# Designing a minibinder for an Oscillospiraceae transcriptional repressor

The site on this transcriptional repressor from Oscillospiraceae poses a mixed chemical problem. Tyrosine, leucine and glycine form a helical surface bordered by both basic and acidic side chains, so a binder has to cover the uncharged patch while accommodating charges of either sign. The starting design, a 65-residue minibinder, approaches it with its second and third helices.

Target sequence: MSGQNFSKKRQMILDTIRSTDTHPSAKWVYETLKEQIPDLSLGTVYRNINLFKEQGLIIPVATVDGEERIDGDTSAHAHFVCKECGCVYDVPATHAPISQETCALDGFCTHNTVLTYYGICGGCTEL

Starting binder: QNPLSRARYRAARAFIEARLEEAKAERSRELLFEIYRAIERMKEEGIISSEEMKELFDIVERYDQ

Structure prediction before any mutation:
Amino acid sequence: MSGQNFSKKRQMILDTIRSTDTHPSAKWVYETLKEQIPDLSLGTVYRNINLFKEQGLIIPVATVDGEERIDGDTSAHAHFVCKECGCVYDVPATHAPISQETCALDGFCTHNTVLTYYGICGGCTEL
Amino acid sequence: QNPLSRARYRAARAFIEARLEEAKAERSRELLFEIYRAIERMKEEGIISSEEMKELFDIVERYDQ
Repeated sequence: MSGQNFSKKRQMILDTIRSTDTHPSAKWVYETLKEQIPDLSLGTVYRNINLFKEQGLIIPVATVDGEERIDGDTSAHAHFVCKECGCVYDVPATHAPISQETCALDGFCTHNTVLTYYGICGGCTEL
Repeated sequence: QNPLSRARYRAARAFIEARLEEAKAERSRELLFEIYRAIERMKEEGIISSEEMKELFDIVERYDQ
């Protein structure tokens, strides 16, 4: 019995997060899926996103204007947040490798390591 | 269940219920987004447990349909 694995809505939420590289918020996921699932509730979206974070299927990567941004690609890589437009971009590991070597203090347990750049993206900078 | 954790949960729940009354009165989906996010932050900050977060989600969802 797979009591934790239920809903067609759950799978659609995960697929939606994984279908984009924009690092969406829960609000965006809800608004996108509401068009396909008119009876979709906010509670369903938030509950499943928090379940996916607990399961390690998605990760939080930034907070922009009070809204958490999430990534369906859980591989170790860095992100760039544009302060002008609020877009969140992947930074390839070849440009910004994340060292998983110990940064932990003695007796501390490191669960995750995050590298995030903040600045102005090329689209907002007219070079 | 220790008395301090029950008191923290009751305070968190009262805060969320007051915000929910505001959202009901204004018929505001934006306030509902804020309420769900506030619940998540309470869990992240250790004010409530994961189980308590799920309970608060259920309370808000009854309103949200």

All complex structures and binding outcomes described here are computed, not measured. Each mutant is compared with the parent, meaning the best design up to that point, and all mutations are in the binder.

## Central contacts of helices 2 and 3

The first mutant combines Y36V and E40R. Binder Tyr36 lies against target Leu42, Gly43 and Tyr46 and hydrogen-bonds to the Gly43 backbone. Binder Glu40 rests on target Tyr46, hydrogen-bonds to Asn50 and forms a salt bridge with Lys53. In the predicted comparison with the parent, the advantage goes to the parent by a wide margin. The mutant has no reliable binding pose. Loss of the ring and a positive charge near target Lys53 could each be responsible.

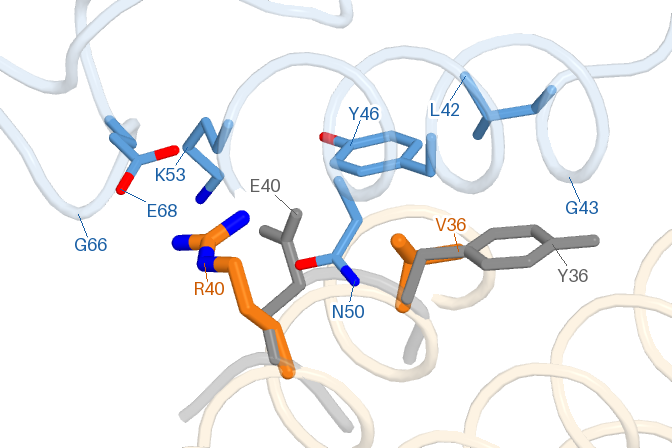
Y36V and E40R near target Leu42, Gly43, Tyr46, Asn50 and Lys53, with old side chains in gray, new ones in orange and target residues in blue. Each close-up shows one of several predicted models, with close polar atoms joined by dashes; the text counts only contacts that most of the models share.

R37V and E40Q alter the same helix, where binder Arg37 leans on target Glu68 and Glu40 pairs with target Lys53. The combination is a predicted loss for binding. Val37 only grazes target Tyr46 and Gly66, while Gln40 keeps the Tyr46 contact without the bonds to Asn50 and Lys53. Since glutamine is close to glutamate in size, the missing charge is a plausible cause, although R37V may contribute.

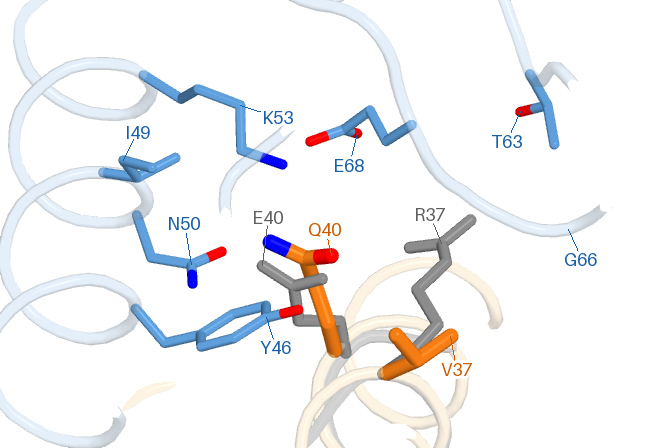
R37V and E40Q beside target Tyr46, Asn50, Lys53, Gly66 and Glu68.

K54E reverses the charge of a helix 3 lysine that forms a salt bridge with target Glu54. Next to the parent, the mutant is expected to bind about equally well. The new glutamate pairs with target Arg47, so one salt bridge appears to stand in for another. The parent is retained.

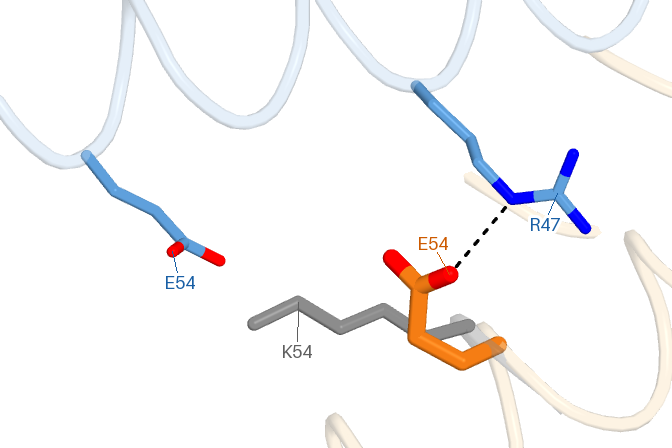
K54E with target Arg47 and Glu54.

Y36V is next paired with D64V. Binder Tyr36 and Asp64, the latter on helix 3, both touch target Leu42 and hydrogen-bond to the Gly43 backbone, and Asp64 also bonds to the Leu42 backbone. According to the prediction, these mutations make the binder much worse at holding the target. No dependable pose emerges. Valine side chains cannot form hydrogen bonds, so the pair probably leaves this stretch of target backbone without partners.

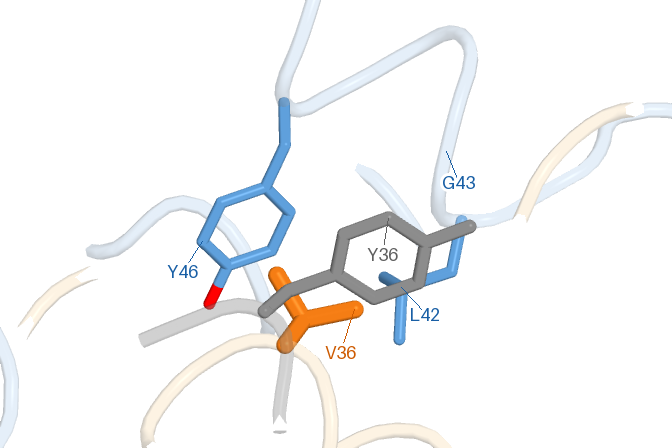
Y36V next to target Leu42, Gly43 and Tyr46.

F33T and E61H affect both contact helices. Binder Phe33 sits among target Lys27, Tyr30, Leu42 and Tyr46, while binder Glu61 hydrogen-bonds to target Ser41, touches Gly43 and pairs with Arg47. Per the model, binding moves sharply downward relative to the parent. The mutant cannot be placed with confidence. Threonine offers much less nonpolar surface and histidine lacks the negative charge, but their effects cannot be separated.

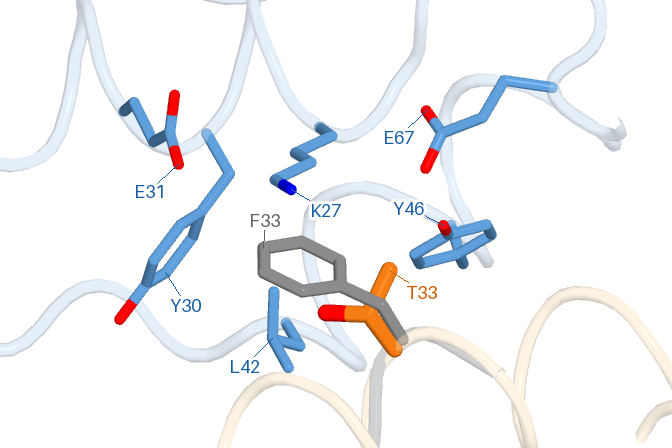
F33T, laid onto the parent's pose, among target Lys27, Tyr30, Leu42 and Tyr46.

F57W enlarges a helix 3 ring that lies against target Tyr46, Arg47 and Asn50. Set against the mutant, the parent has the advantage in predicted binding. Tryptophan touches the same residues and binder Arg37 gains a salt bridge with target Glu67, but binder Glu40 loses its contacts with target Tyr46 and Asn50. The larger ring seems to disturb its neighbour without reaching new surface.

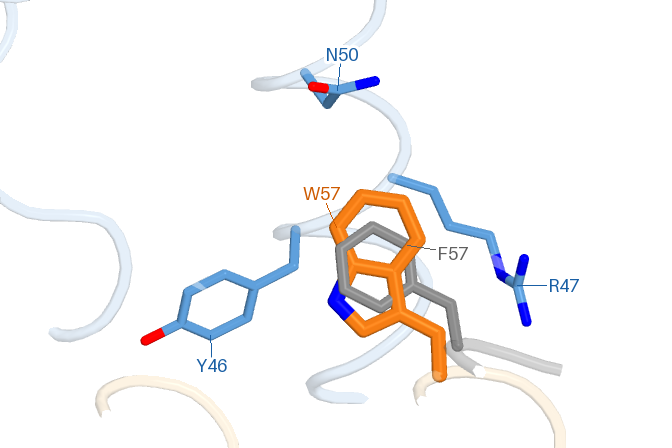
F57W against target Tyr46, Arg47 and Asn50.

## Along helix 2 and the end of helix 1

L32M and E44R lie toward opposite ends of helix 2. Binder Leu32 contacts target Leu42, and binder Glu44 sits close to the like-charged target Glu68. The pair is a predicted gain for binding, and this mutant becomes the parent. Met32 only brushes Leu42, whereas Arg44 forms a salt bridge with Glu68. Binder Arg37 also pairs with target Glu67, and binder Arg29 shifts from target Tyr30 to Leu42. Turning repulsion into attraction at position 44 is the likeliest explanation, though neither mutation is tested alone.

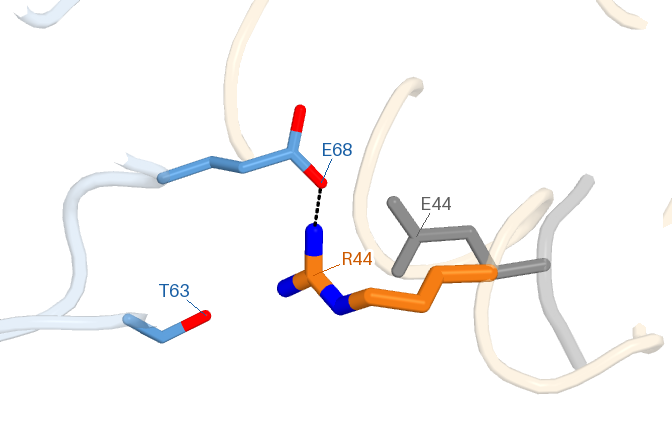
E44R beside target Thr63 and Glu68.

E26A shortens a helix 1 side chain that has no lasting contact with the target. The mutant is modelled to bind about as well as the parent, which stays in place. Alanine is also out of contact, and although binder Arg29 regains a hydrogen bond to target Tyr30, position 26 appears to matter little.

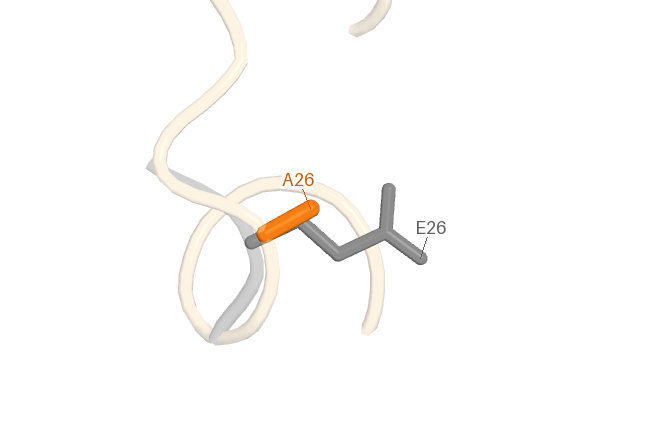
E26A, with no target residue near enough to be drawn.

E40W replaces the binder glutamate that touches target Tyr46 and bonds to Asn50 and Lys53, close to the like-charged Glu68. The prediction has this mutation making the binder far worse at holding the target. No credible pose is found. A bulky, neutral ring probably fits this polar spot poorly, and like arginine and glutamine it cannot form a salt bridge with Lys53.

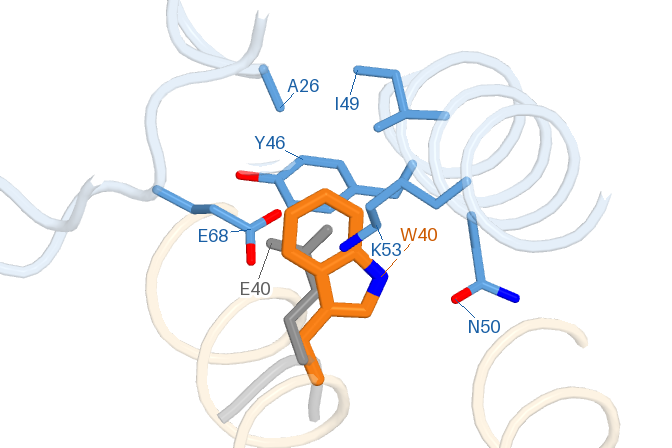
E40W near target Tyr46, Ile49, Asn50, Lys53 and Glu68.

R29K and Y36H change binder residues that both touch target Leu42, with Tyr36 also covering target Gly43 and Tyr46. Modelled binding moves steeply downward from the parent's level. Lys29 makes no stable contact. His36 still meets Leu42 and Tyr46 but loses Gly43 and its backbone hydrogen bond, which suggests that the smaller ring lacks the necessary reach. R29K may share responsibility.

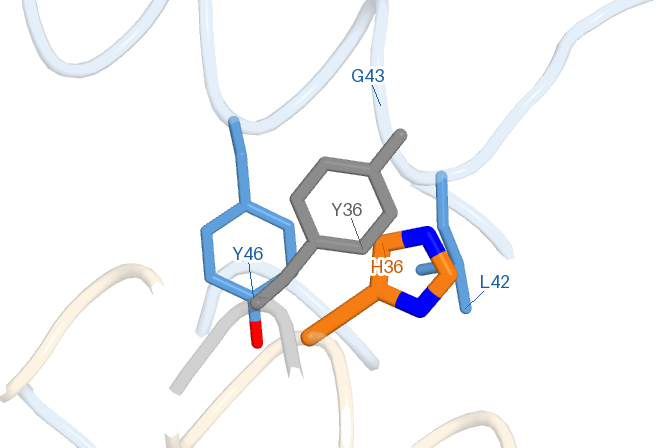
Y36H with target Leu42, Gly43 and Tyr46.

R37D reverses the charge of the binder arginine that now pairs with target Glu67. In predicted binding against the parent, the advantage goes to the mutant, which becomes the new parent. Asp37 rests against target Tyr46 and hydrogen-bonds to it, and binder Glu40 recovers its packing against target Asn50. These contacts apparently outweigh the lost salt bridge and the like charge of nearby Glu67. Shortness alone may not suffice, since the earlier Val37 could not make this hydrogen bond.

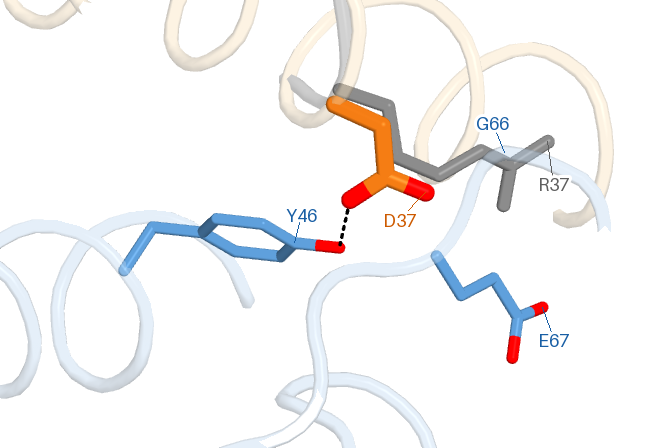
R37D beside target Tyr46, Gly66 and Glu67.

## Helix 3 and the adjoining face of helix 2

S50N and R62L both fall on helix 3, where binder Ser50 makes only glancing contact with target Glu54 and Arg62 has no consistent partner. Together they are predicted to be roughly binding-neutral, and neither is kept. The new asparagine hydrogen-bonds to target Glu54, while Leu62 stays out of contact. A hydrogen bond at the rim may add little because water competes for it.

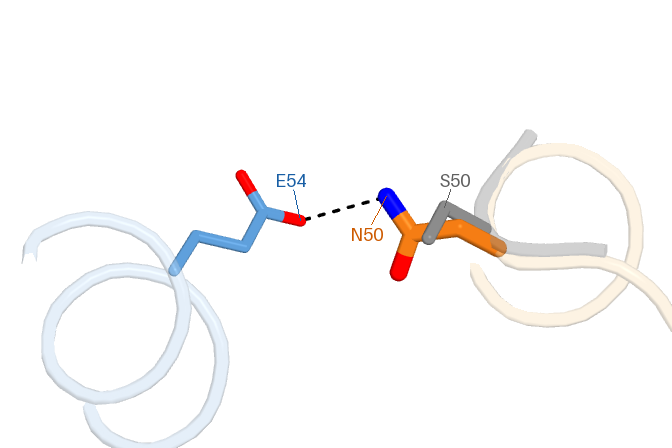
S50N facing target Glu54.

F57Q and E61L replace the binder ring lying on target Tyr46, Arg47 and Asn50 and the glutamate paired with Arg47. Next to the parent, this mutant is expected to bind far worse. Its placement on the target is uncertain. Arg47 would lose an aromatic neighbour and a countercharge at once, which may loosen the hold of helix 3.

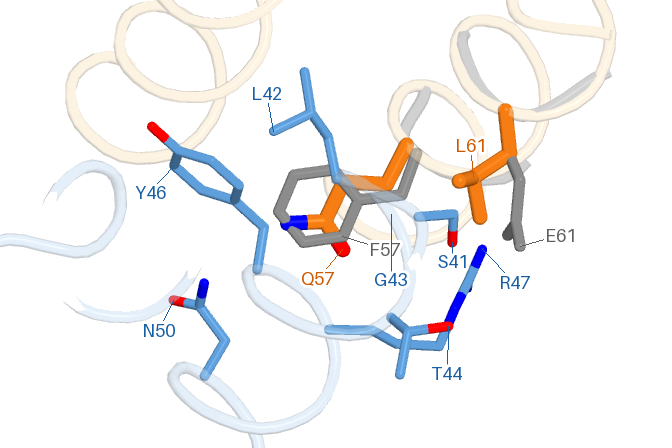
F57Q and E61L, laid onto the parent's pose, near target Ser41, Gly43, Tyr46, Arg47 and Asn50.

F33L and F57Y alter the binder phenylalanines. Phe33 contacts target Lys27, Tyr30 and Leu42, and Phe57 contacts target Tyr46, Arg47 and Asn50. According to the prediction, the pair leaves the binder much less able to hold the target. Leu33 no longer reaches Tyr30. Tyr57 hydrogen-bonds to Asn50, while binder Glu40 loses its own bond to that residue and its contact with Tyr46. Reduced packing at position 33 or interference with Glu40, as seen with F57W, could explain the result.

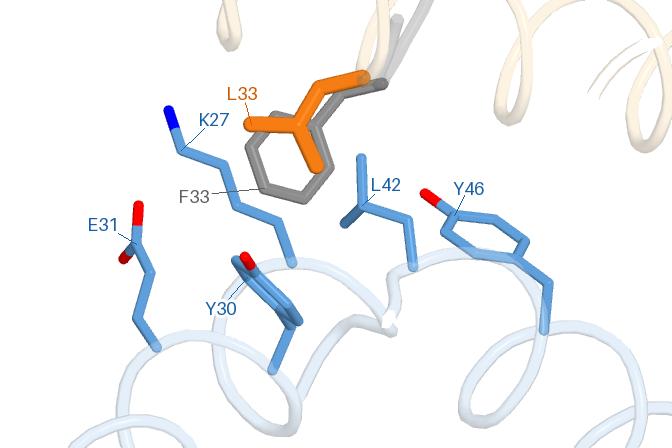
F33L among target Lys27, Tyr30, Leu42 and Tyr46.

E30R and R44K change the charged ends of helix 2. Binder Glu30 pairs with target Lys27 while lying near Glu31, and binder Arg44 pairs with target Glu68. Per the model, binding moves downward relative to the parent. Arg30 finds no steady partner, and Lys44 only skims target Thr63 and Glu68. Binder Arg41 gains a hydrogen bond to the target Gly66 backbone, but this apparently does not offset the lost salt bridges.

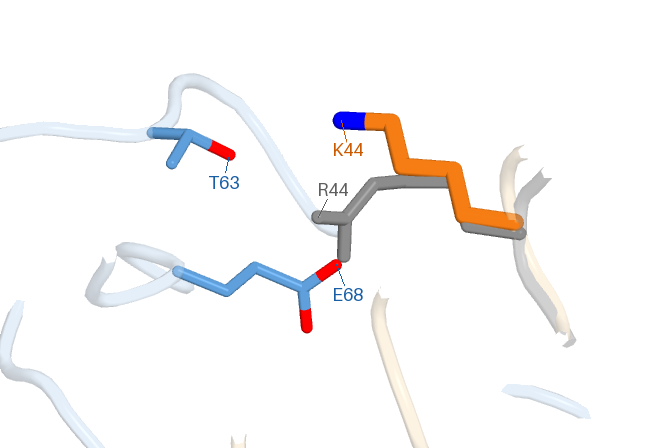
R44K near target Thr63 and Glu68.

E30I and E61A replace the binder glutamates paired with target Lys27 and Arg47, respectively. Compared with this mutant, the parent has a large advantage in computed binding. Ile30 is out of contact, Ala61 scarcely reaches Arg47, and binder Glu40 loses its salt bridge with target Lys53. The combined loss of charge pairing is the probable cause.

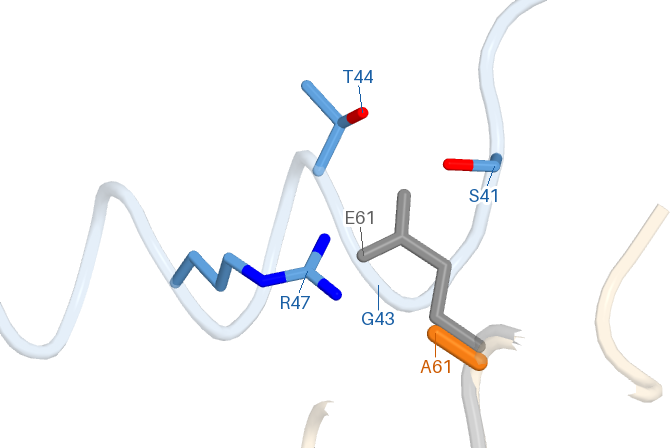
E61A beside target Ser41, Gly43, Thr44 and Arg47.

Y36R replaces only the binder tyrosine that covers target Leu42, Gly43 and Tyr46 and bonds to the Gly43 backbone. It is a large predicted loss for binding. No trustworthy pose results. This mutant isolates the position and, taken with the valine and histidine mutants, suggests that tyrosine's combination of a flat ring and a distal hydroxyl is hard to replace.

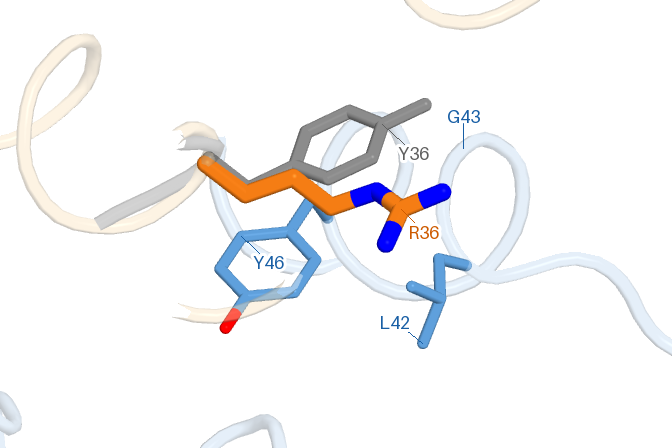
Y36R, laid onto the parent's pose, with target Leu42, Gly43 and Tyr46.

## The assembled interface

The best design carries L32M, E44R and R37D. It is predicted to bind far better than the starting design, and its interface is modelled with confidence.

Final binder: QNPLSRARYRAARAFIEARLEEAKAERSRELMFEIYDAIERMKREGIISSEEMKELFDIVERYDQ

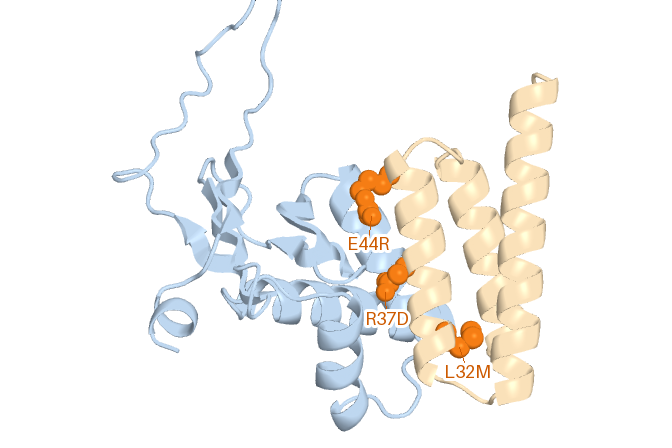
The final complex, with the target in pale blue, the binder in pale orange and side chains that differ from the start as orange spheres.

The predictions favor an aromatic centre: binder Tyr36 over target Leu42, Gly43 and Tyr46, Phe57 against target Tyr46, Arg47 and Asn50, and Phe33 near target Tyr30. Beside it they favor short or medium acidic side chains, with binder Asp37 hydrogen-bonding to target Tyr46 and Glu40 engaging target Asn50 and Lys53. At the edges they favor complementary charges, with binder Glu30 facing target Lys27, Glu61 facing Arg47 and Arg44 facing Glu68. The evidence for positions 30, 33, 44 and 61 comes only from paired mutations.

Binder positions 26, 50, 54 and 62 appear tolerant of the substitutions tried. The predictions argue against replacing Tyr36, shrinking Phe33, enlarging Phe57 or removing the negative charge at position 40, and against new contacts that come at the expense of Glu40.